Mutations in a nanobody designed against ribosomal RNA large subunit methyltransferase J

Target, ribosomal RNA large subunit methyltransferase J from Bacteriovoracales (possibly a single domain): MERLDKLLVDRGLVDTRSKAQQLIEEGVVLVDGIVVSKASLRTDSEDIVVNKKNIYVGRGAHKIEGALEDFQVDPAGMIVADVGASTGGFTEFVLEKGASKVFAIDVGHDQLAPKLREDDRVVNMEGTNIRELDSMNGTCDLAVVDLSFISLKLVLENILALLKDSGEAIVLIKPQFEVGKKNLNKQGVCKDQKVIEDTILDLYRWSNTMNYFIKGFSFCHIKGKTGNQEYFFHYDRKLSTHGITEMDLLNILENGQ

Starting nanobody, numbered sequentially along the chain: DVQLVESGGGLVQAGGSLRLSCAASGFTVSSYNMYWGRQAPGKGREWVSFIDNEINITAYASSVKGRFTISRDNAKNTLYLQMNNLKPEDTALYYCAKQGSKGDSGDGYSWGQGTQVTVSS

Structure prediction before any mutation:
């Protein structure tokens, strides 16, 4: 009898115990055909399977999968900026869907998964502050953005500058980084739905004031690490068709879709 | 055997220019993402410029945009950094790097030894 997380490593199914714990928590590990979510489960089962089809380097892959579906964006052939790349979940997913090149941009170091650092379609831009990066001559077709601990108002101009005139951005909205401290509980979660909705409306209105055009809004299908509901704005570098109205946004917020 | 050899550094007055070269052997420069980085005294390594492996997309740190130009000469298998309007803040050891392939060392890059650039006021 041994802990499941240790057993996954000992049997060579997963490289590290930390990754094993992550995969178990994500519900992709089966013991005797049953999903097990407790890393400390003790077992001697010979029937342990990791569902490889859902194994990504990070949680972000499932977030961006949902957004690409919701917004009907196909990254095939695209040059993509992954802003806030972290371990590379967004990067890995858009590559799987046929992106031709990804600029993996993050302020951190040594976070990007080894297989992505070694992929010649990935330009490793760790150690880069988006606010200090040039526009790269507006080369990107798509930006996918997952940033923490900073308001989007401070960085969105720099992000949109990376795009071609026809380019788009899919931007994760994390209300906990947009509201004031008084609106957060001890775990950094905002539970006041009215405050969350007012924050999203404020971002929408501010975006319009800045001529940053929003063509879509959706709920992120996966909660953040601390249980926060997250959301996506779909930006168009130059709106050539109708964007969403404030009424459209309010209807989506009320109906959860 | 992958080797990267930087040259062209030296002492220069503020406002001056230098051209750094990075001679590559053991691989084809045009087949890899190539970088210039720098390390000033008492600071960590800082990204300066990048050129991609096929379509010549370039990017620059905002601190050097408009002053520095990255390029390569595929016939000579050499990466260049043209540095104009140099400032004392540009004083650093400058490295070129090749983005690694499968099985390369732990940080995913192959680094040169560096060439010193010193800008005096």
């Amino acid at each position: 009898m041994e802990r499941l997380d240790k057993l996954l490593v000992d049997r060579g199914l997963v490289d590290t115990r930390s990754k094993a714990q992550q995969l178990i928590e994500e519900g992709v590990v089966l013991v005797d055909g049953i999903v097990v979510s407790k890393a400390s489960l003790r077992t001697d089962s010979e029937d342990i399977v990791v569902n490889k089809k859902n194994i990504y380097v990070g949680r972000g892959a499932h977030k961006i999968e949902g957004a690409l579906e919701d917004f009907q964006v196909d990254p095939a052939g695209m040059i993509v900026a992954d802003v806030g790349a972290s371990t590379g979940g967004f990067t890995e997913f858009v590559l799987e869907k046929g992106a031709s090149k990804v600029f993996a941009i993050d302020v951190g170091h040594d976070q990007l998964a080894p297989k992505l650092r070694e992929d010649d379609r990935v330009v490793n831009m760790e150690g880069t502050n988006i606010r200090e990066l040039d526009s790269m001559n507006g080369t990107c077709d798509l930006a996918v953005v997952d940033l923490s601990f900073i308001s989007l108002k401070l960085v969105l101009e720099n992000i949109l500058a990376l795009l071609k005139d026809s380019g788009e951005a899919i931007v994760l909205i994390k209300p906990q980084f947009e509201v004031g401290k008084k609106n957060l509980n001890k775990q950094g979660v905002c539970k006041d739905q009215k405050v969350i909705e007012d924050t999203i409306l404020d971002l929408y209105r501010w975006s319009n004031t800045m001529n940053y055009f929003i063509k879509g809004f959706s709920f992120c299908h996966i909660k953040g690490k601390t249980g926060n509901q997250e959301y996506f704005f779909h930006y168009d570098r130059k709106l050539s068709t109708h964007g969403i109205t404030e009424m459209d946004l309010l209807n989506i917020l009320e109906n959860g879709q | 055997d992958v080797q990267l050899v930087e040259s062209g550094g030296g002492l220069v007055q503020a406002g001056g220019s230098l051209r750094l070269s990075c001679a590559a052997s053991g691989f084809t420069v045009s087949s890899y993402n190539m970088y210039w980085g720098r390390q000033a005294p008492g600071k960590g390594r800082e990204w300066v410029s990048f050129i991609d492996n096929e379509i010549n997309i370039t990017a620059y740190a905002s601190s050097v945009k408009g002053r520095f130009t990255i390029s390569r000469d595929n016939a000579k298998n050499t990466l260049y950094l043209q540095m104009n309007n140099l400032k004392p803040e540009d004083t650093a050891l400058y490295y070129c790097a090749k983005q690694g392939s499968k099985g390369d060392s732990g940080d995913g890059y192959s680094w040169g030894q560096g060439t010193q650039v010193t800008v005096s006021s």

All structures and outcomes described here are computed predictions, and none has been measured experimentally.

Step 1. For the Y109F variant, binding to the target probably improves by a large margin. In the starting design, Tyr109 of CDR3 lies against target Asn124 and hydrogen-bonds to its side chain and backbone. Phenylalanine keeps the ring contact but lacks the hydroxyl, and the hydrogen bonds disappear. The ring thus appears to be the useful part, while the hydroxyl may cost more to remove from water than its bonds repay. Y109F is carried forward.

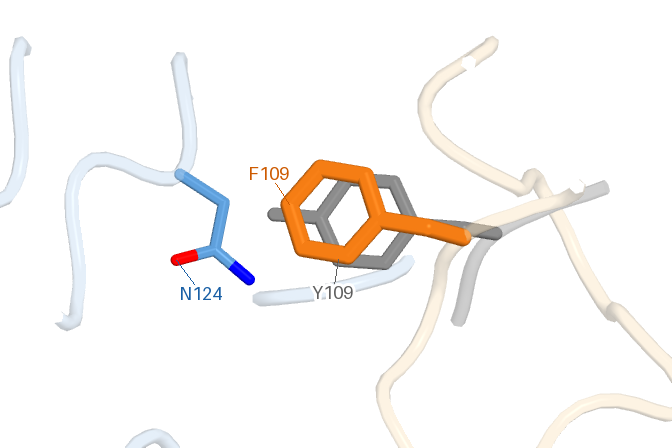
Y109F beside target Asn124, with the old side chain in gray, the new one in orange and the target in blue. Only one of the repeated predictions is pictured each time, with dashes for its possible hydrogen bonds; the text goes by what most predictions agree on, which may be fewer bonds.

Step 2. The predicted effect of I55F is to boost binding over the best design so far. Ile55 in CDR2 only grazes target Ile79, whereas Phe55 rests against target Lys101. Elsewhere, binder Ser101 comes into contact with target Glu118. A plausible explanation is that the broad aromatic ring covers the hydrocarbon portion of the lysine, which isoleucine does not reach. I55F is retained alongside Y109F.

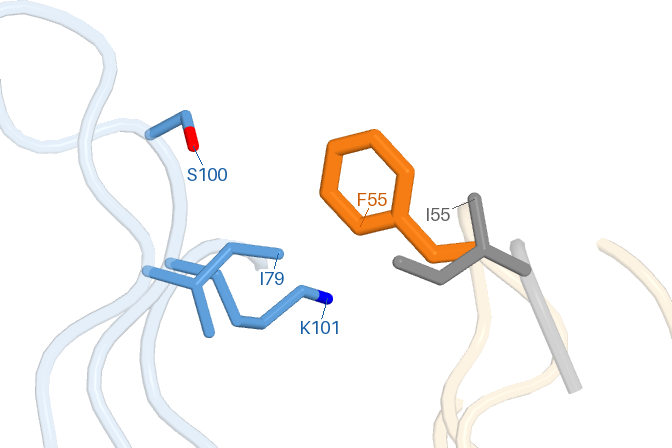
I55F with target Ile79, Ser100 and Lys101.

Step 3. N53Y is flagged by the model for a possible loss of affinity. Asn53 in CDR2 hydrogen-bonds to target Lys101, and tyrosine gives this up to lie against target Asp120. Binder Glu54 gains a salt bridge to Lys101, and binder Lys102 replaces Ser101 against target Glu118. The new contacts apparently do not make up for the loss of a compact, well-placed amide. The mutation is discarded.

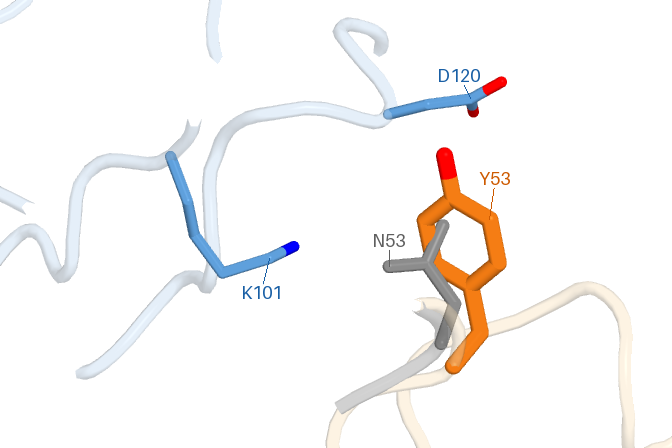
N53Y with target Lys101 and Asp120.

Step 4. With S101N introduced, binding holds roughly steady, according to the model. Ser101 in CDR3 sits against Glu118 on a target helix, but asparagine makes only glancing contact there. Binder Asp52 also loses its close packing with target Lys101. Neither loss has a clear effect, which suggests that these contacts contribute little. The binder keeps Ser101.

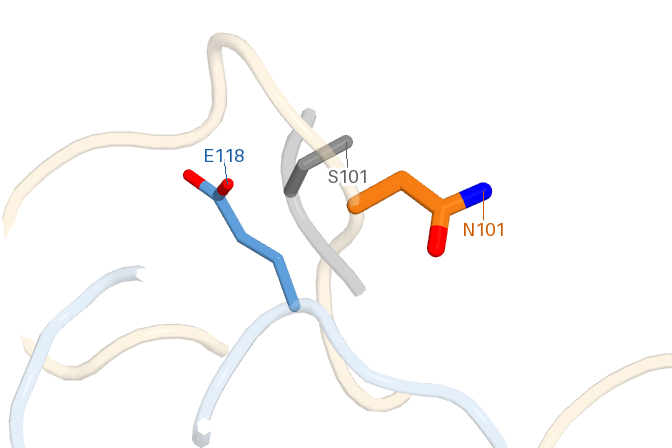
S101N with target Glu118.

Step 5. In brief, the prediction for E54D is likely no change in binding. Glu54 in CDR2 scarcely reaches target Ser100 and Lys101, while the shorter aspartate forms a salt bridge with that lysine. The contact between binder Ser101 and target Glu118 is lost. Because Lys101 already pairs with binder Asp52, another carboxylate may have little to add. The best design so far is unchanged.

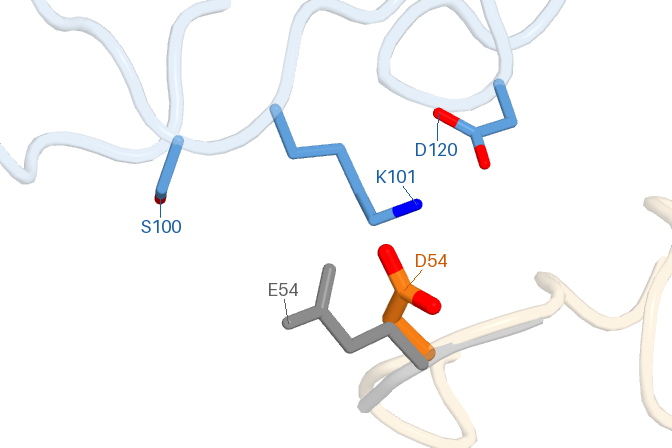
E54D with target Ser100, Lys101 and Asp120.

Step 6. For the F109Y variant, which restores the original CDR3 tyrosine, predicted binding deteriorates sharply. Where Phe109 rests on target Asn124, Tyr109 hydrogen-bonds to it and leans on target Arg117, and the nanobody shifts on the target. Binder Lys65 gains contacts with target Glu132, and binder Gln99 bonds to the backbone of target Asp119, but framework Trp47 loses its hold on target Thr128 and Leu133. The result agrees with step 1 and suggests that satisfying the hydroxyl comes at a cost to the overall fit. Phe109 stays.

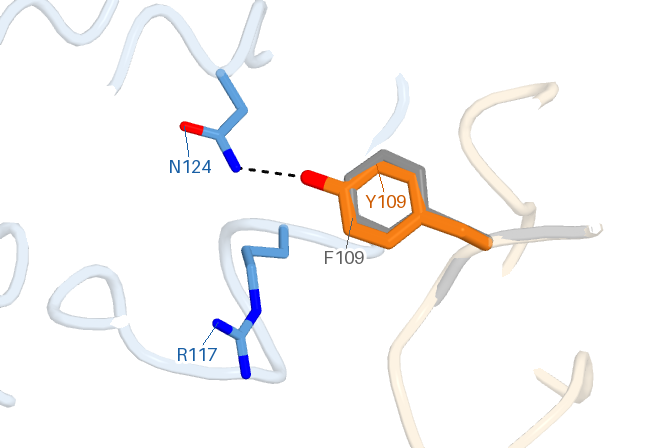
F109Y with target Arg117 and Asn124, the previous binder superimposed on the new pose.

Step 7. The computed effect of D52Y is to reduce binding greatly. Asp52 in CDR2 lies against target Lys101 and forms a salt bridge with it. The tyrosine variant cannot be placed reliably on the target, so its contacts are unknown. Loss of the negative charge, crowding by the large ring, or both could be responsible. The mutation is not kept.

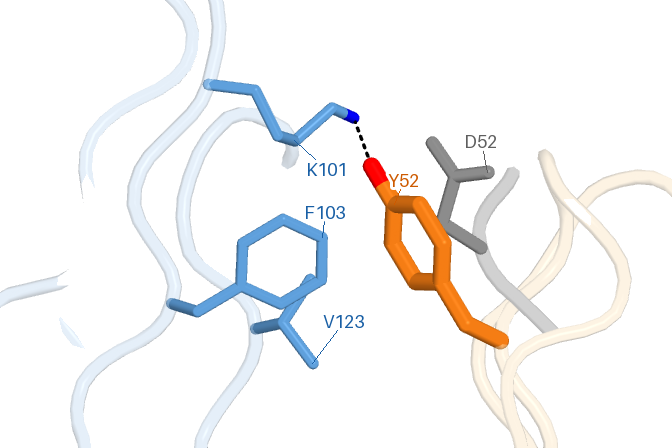
D52Y with target Lys101, Phe103 and Val123.

Step 8. I57S is flagged in the prediction for a possible large loss of affinity. Ile57 in CDR2 covers a mostly nonpolar patch formed by target Ile79, Phe103 and Thr139. With serine, the model finds no dependable binding arrangement. A small polar side chain presumably cannot supply the hydrophobic contact that the branched isoleucine provides. Ile57 is retained.

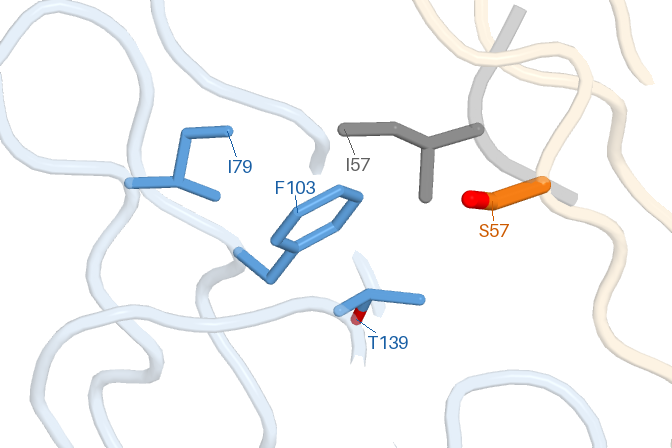
I57S with target Ile79, Phe103 and Thr139.

Step 9. With N33M introduced, binding drops steeply, according to the model. Asn33 in CDR1 hydrogen-bonds to the backbone of Val122 in a target strand, and the methionine variant yields no trustworthy complex. Methionine is longer and has no side-chain amide, so it probably forfeits this bond and may also crowd the strand. The mutation is rejected.

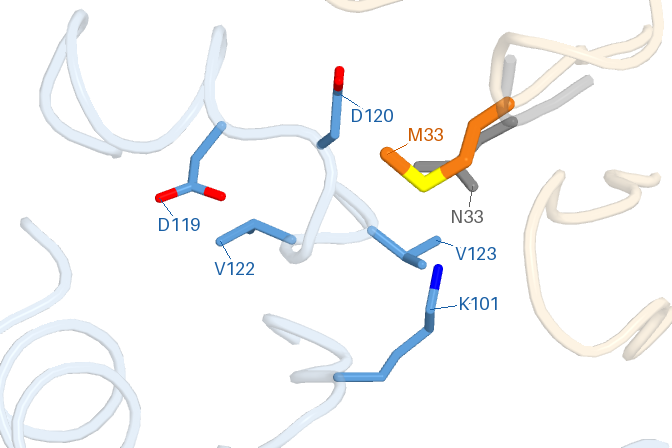
N33M with target Lys101, Asp119, Asp120, Val122 and Val123.

Step 10. In short, D52E likely makes no difference to modelled binding. Glutamate at this CDR2 position preserves the salt bridge to target Lys101, and its packing moves from that lysine to target Phe103 and Val123. Binder Glu54 also pairs with Lys101, while binder Ser101 leaves target Glu118. Together with step 7, this suggests that the site suits an acidic residue and tolerates a little extra length. With no clear gain, Asp52 stays.

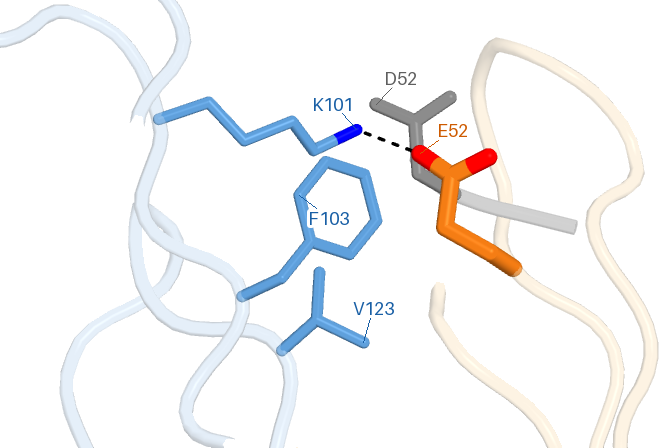
D52E with target Lys101, Phe103 and Val123.

Step 11. For the F50L variant, binding probably improves, and the predicted gain is large. Phe50 in CDR2 contacts target Phe103, Val123, Met125 and Met136, whereas leucine retains only Val123 and Met125. Binder Ser101 again loses contact with target Glu118. The contacts alone do not explain the gain, although a smaller, more flexible hydrophobic side chain may fit against the target strand with less strain. F50L joins I55F and Y109F in the best design so far.

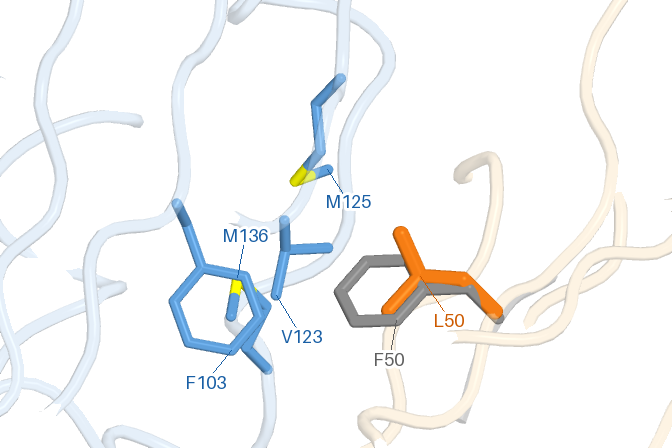
F50L with target Phe103, Val123, Met125 and Met136.

Step 12. D107F is expected, in essence, to leave binding as it was. Asp107 in CDR3 only skims target Asp110, Arg117 and Asn124, and phenylalanine is similarly peripheral, just brushing target Glu118. Binder Lys102 gains a main-chain hydrogen bond with Glu118, while binder Gln99 loses its packing against Asn124. The ring seems to find no surface against which to bury itself. The mutation is not adopted.

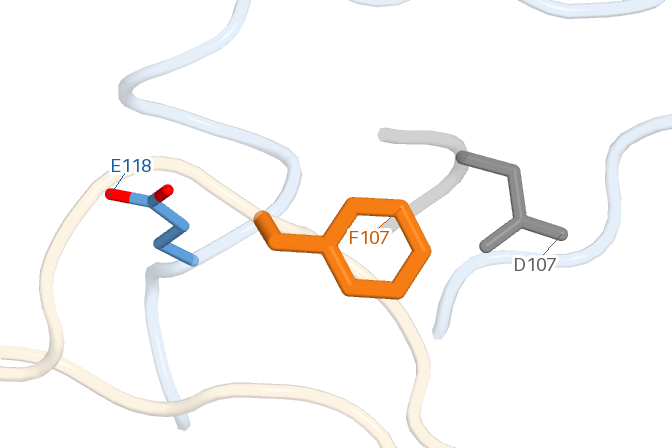
D107F with target Glu118, the previous binder superimposed on the new pose.

Step 13. Y35E is flagged for a possible loss of affinity, computed to be severe. Tyr35 in CDR1 lies against target Asn124 and hydrogen-bonds to its backbone, but glutamate makes no lasting contact with the target. The nanobody shifts, and its Trp47 moves onto target Gly127, losing contact with Met125 and Leu133 and its hydrogen bond to Thr128. Binder Asp52 gains contact with target Phe103 and Val123. The tyrosine therefore appears to help seat the nanobody in a way that a shorter, charged side chain cannot. Tyr35 is kept.

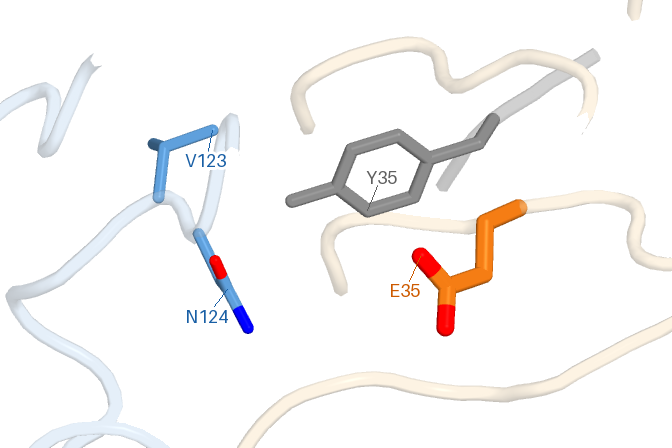
Y35E with target Val123 and Asn124.

Step 14. With N33D introduced, modelled binding falls far below that of the best design so far. There, Asn33 of CDR1 bonds to the backbone of target Val122 and touches Val123. Aspartate exchanges these contacts for a salt bridge to target Lys101. It is nearly the same size as asparagine, but its charged side chain cannot donate a hydrogen bond. Since methionine cannot either, steps 9 and 14 both point to the amide as the important feature. Asn33 remains.

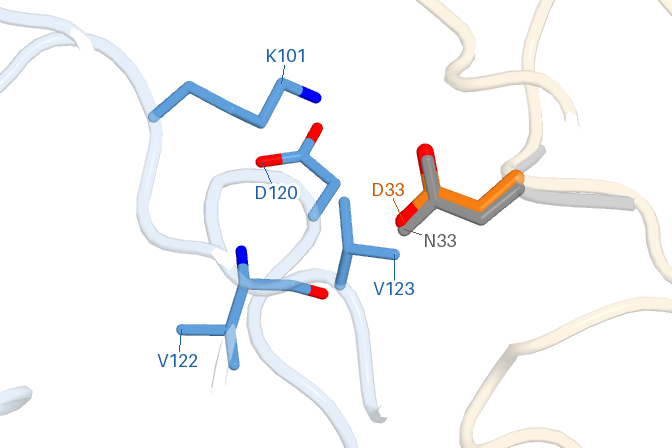
N33D with target Lys101, Asp120, Val122 and Val123.

Step 15. In brief, the prediction for A59K is likely much worse binding. Ala59 in CDR2 sits against Met136 in a target loop, and the position of the lysine variant on the target is uncertain. A long, charged side chain may be difficult to accommodate where a methyl group meets a nonpolar neighbor. The mutation is dropped.

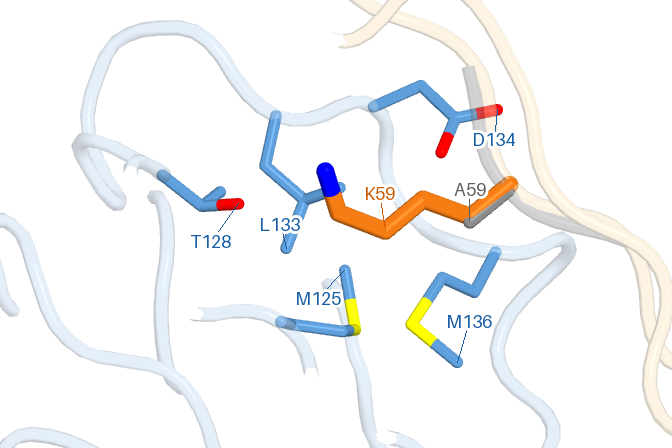
A59K superimposed on the earlier design's pose, with target Met125, Thr128, Leu133, Asp134 and Met136.

The best design overall is F50L/I55F/Y109F, reached in step 11. It is predicted to bind far better than the starting nanobody, and its interface is modelled with confidence.

Final nanobody: DVQLVESGGGLVQAGGSLRLSCAASGFTVSSYNMYWGRQAPGKGREWVSLIDNEFNITAYASSVKGRFTISRDNAKNTLYLQMNNLKPEDTALYYCAKQGSKGDSGDGFSWGQGTQVTVSS

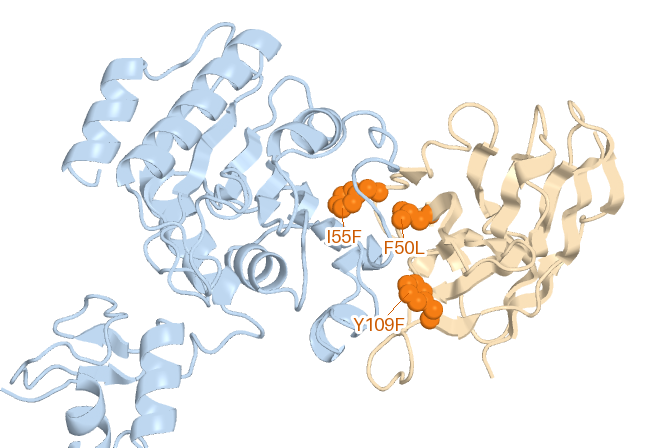
The final complex, with the target in pale blue, the binder in pale orange and the side chains changed by F50L/I55F/Y109F as orange spheres.

The predictions favor a binder that meets the target strand from Val122 to Met125 with both hydrogen bonds and well-fitted hydrophobic side chains. The amide of binder Asn33 and the phenol of Tyr35 engage the strand's backbone. Beside them, leucine is preferred to phenylalanine at binder position 50, and phenylalanine to tyrosine at position 109. Around target Lys101, the favored binder residues are aspartate or glutamate at 52, asparagine at 53 and an aromatic ring at 55. Hydrophobic Ile57 suits target Ile79 and Phe103, and small Ala59 suits target Met136.

Other binder residues contribute to the modelled interface but are not varied here, so their preferences are untested. Framework Trp47 lies against target Met125, Thr128 and Leu133, and framework Tyr60, Ser62 and Lys65 engage the target loop at Glu132 and Asp134. In CDR3, Gln99 bonds to the backbone of target Arg117, Val122 and Asn124, and Gly106 bonds to Arg117.

The substitutions tried at binder positions 54, 101 and 107 make little predicted difference. The predictions disfavor replacing the amide at 33, placing a bulky tyrosine at 52 or 53, putting a small polar residue at 57, and introducing glutamate at 35 or lysine at 59. They also suggest that a new salt bridge to target Lys101 is a poor exchange for an established hydrogen bond, and that the fit of a side chain matters more than how many contacts it makes.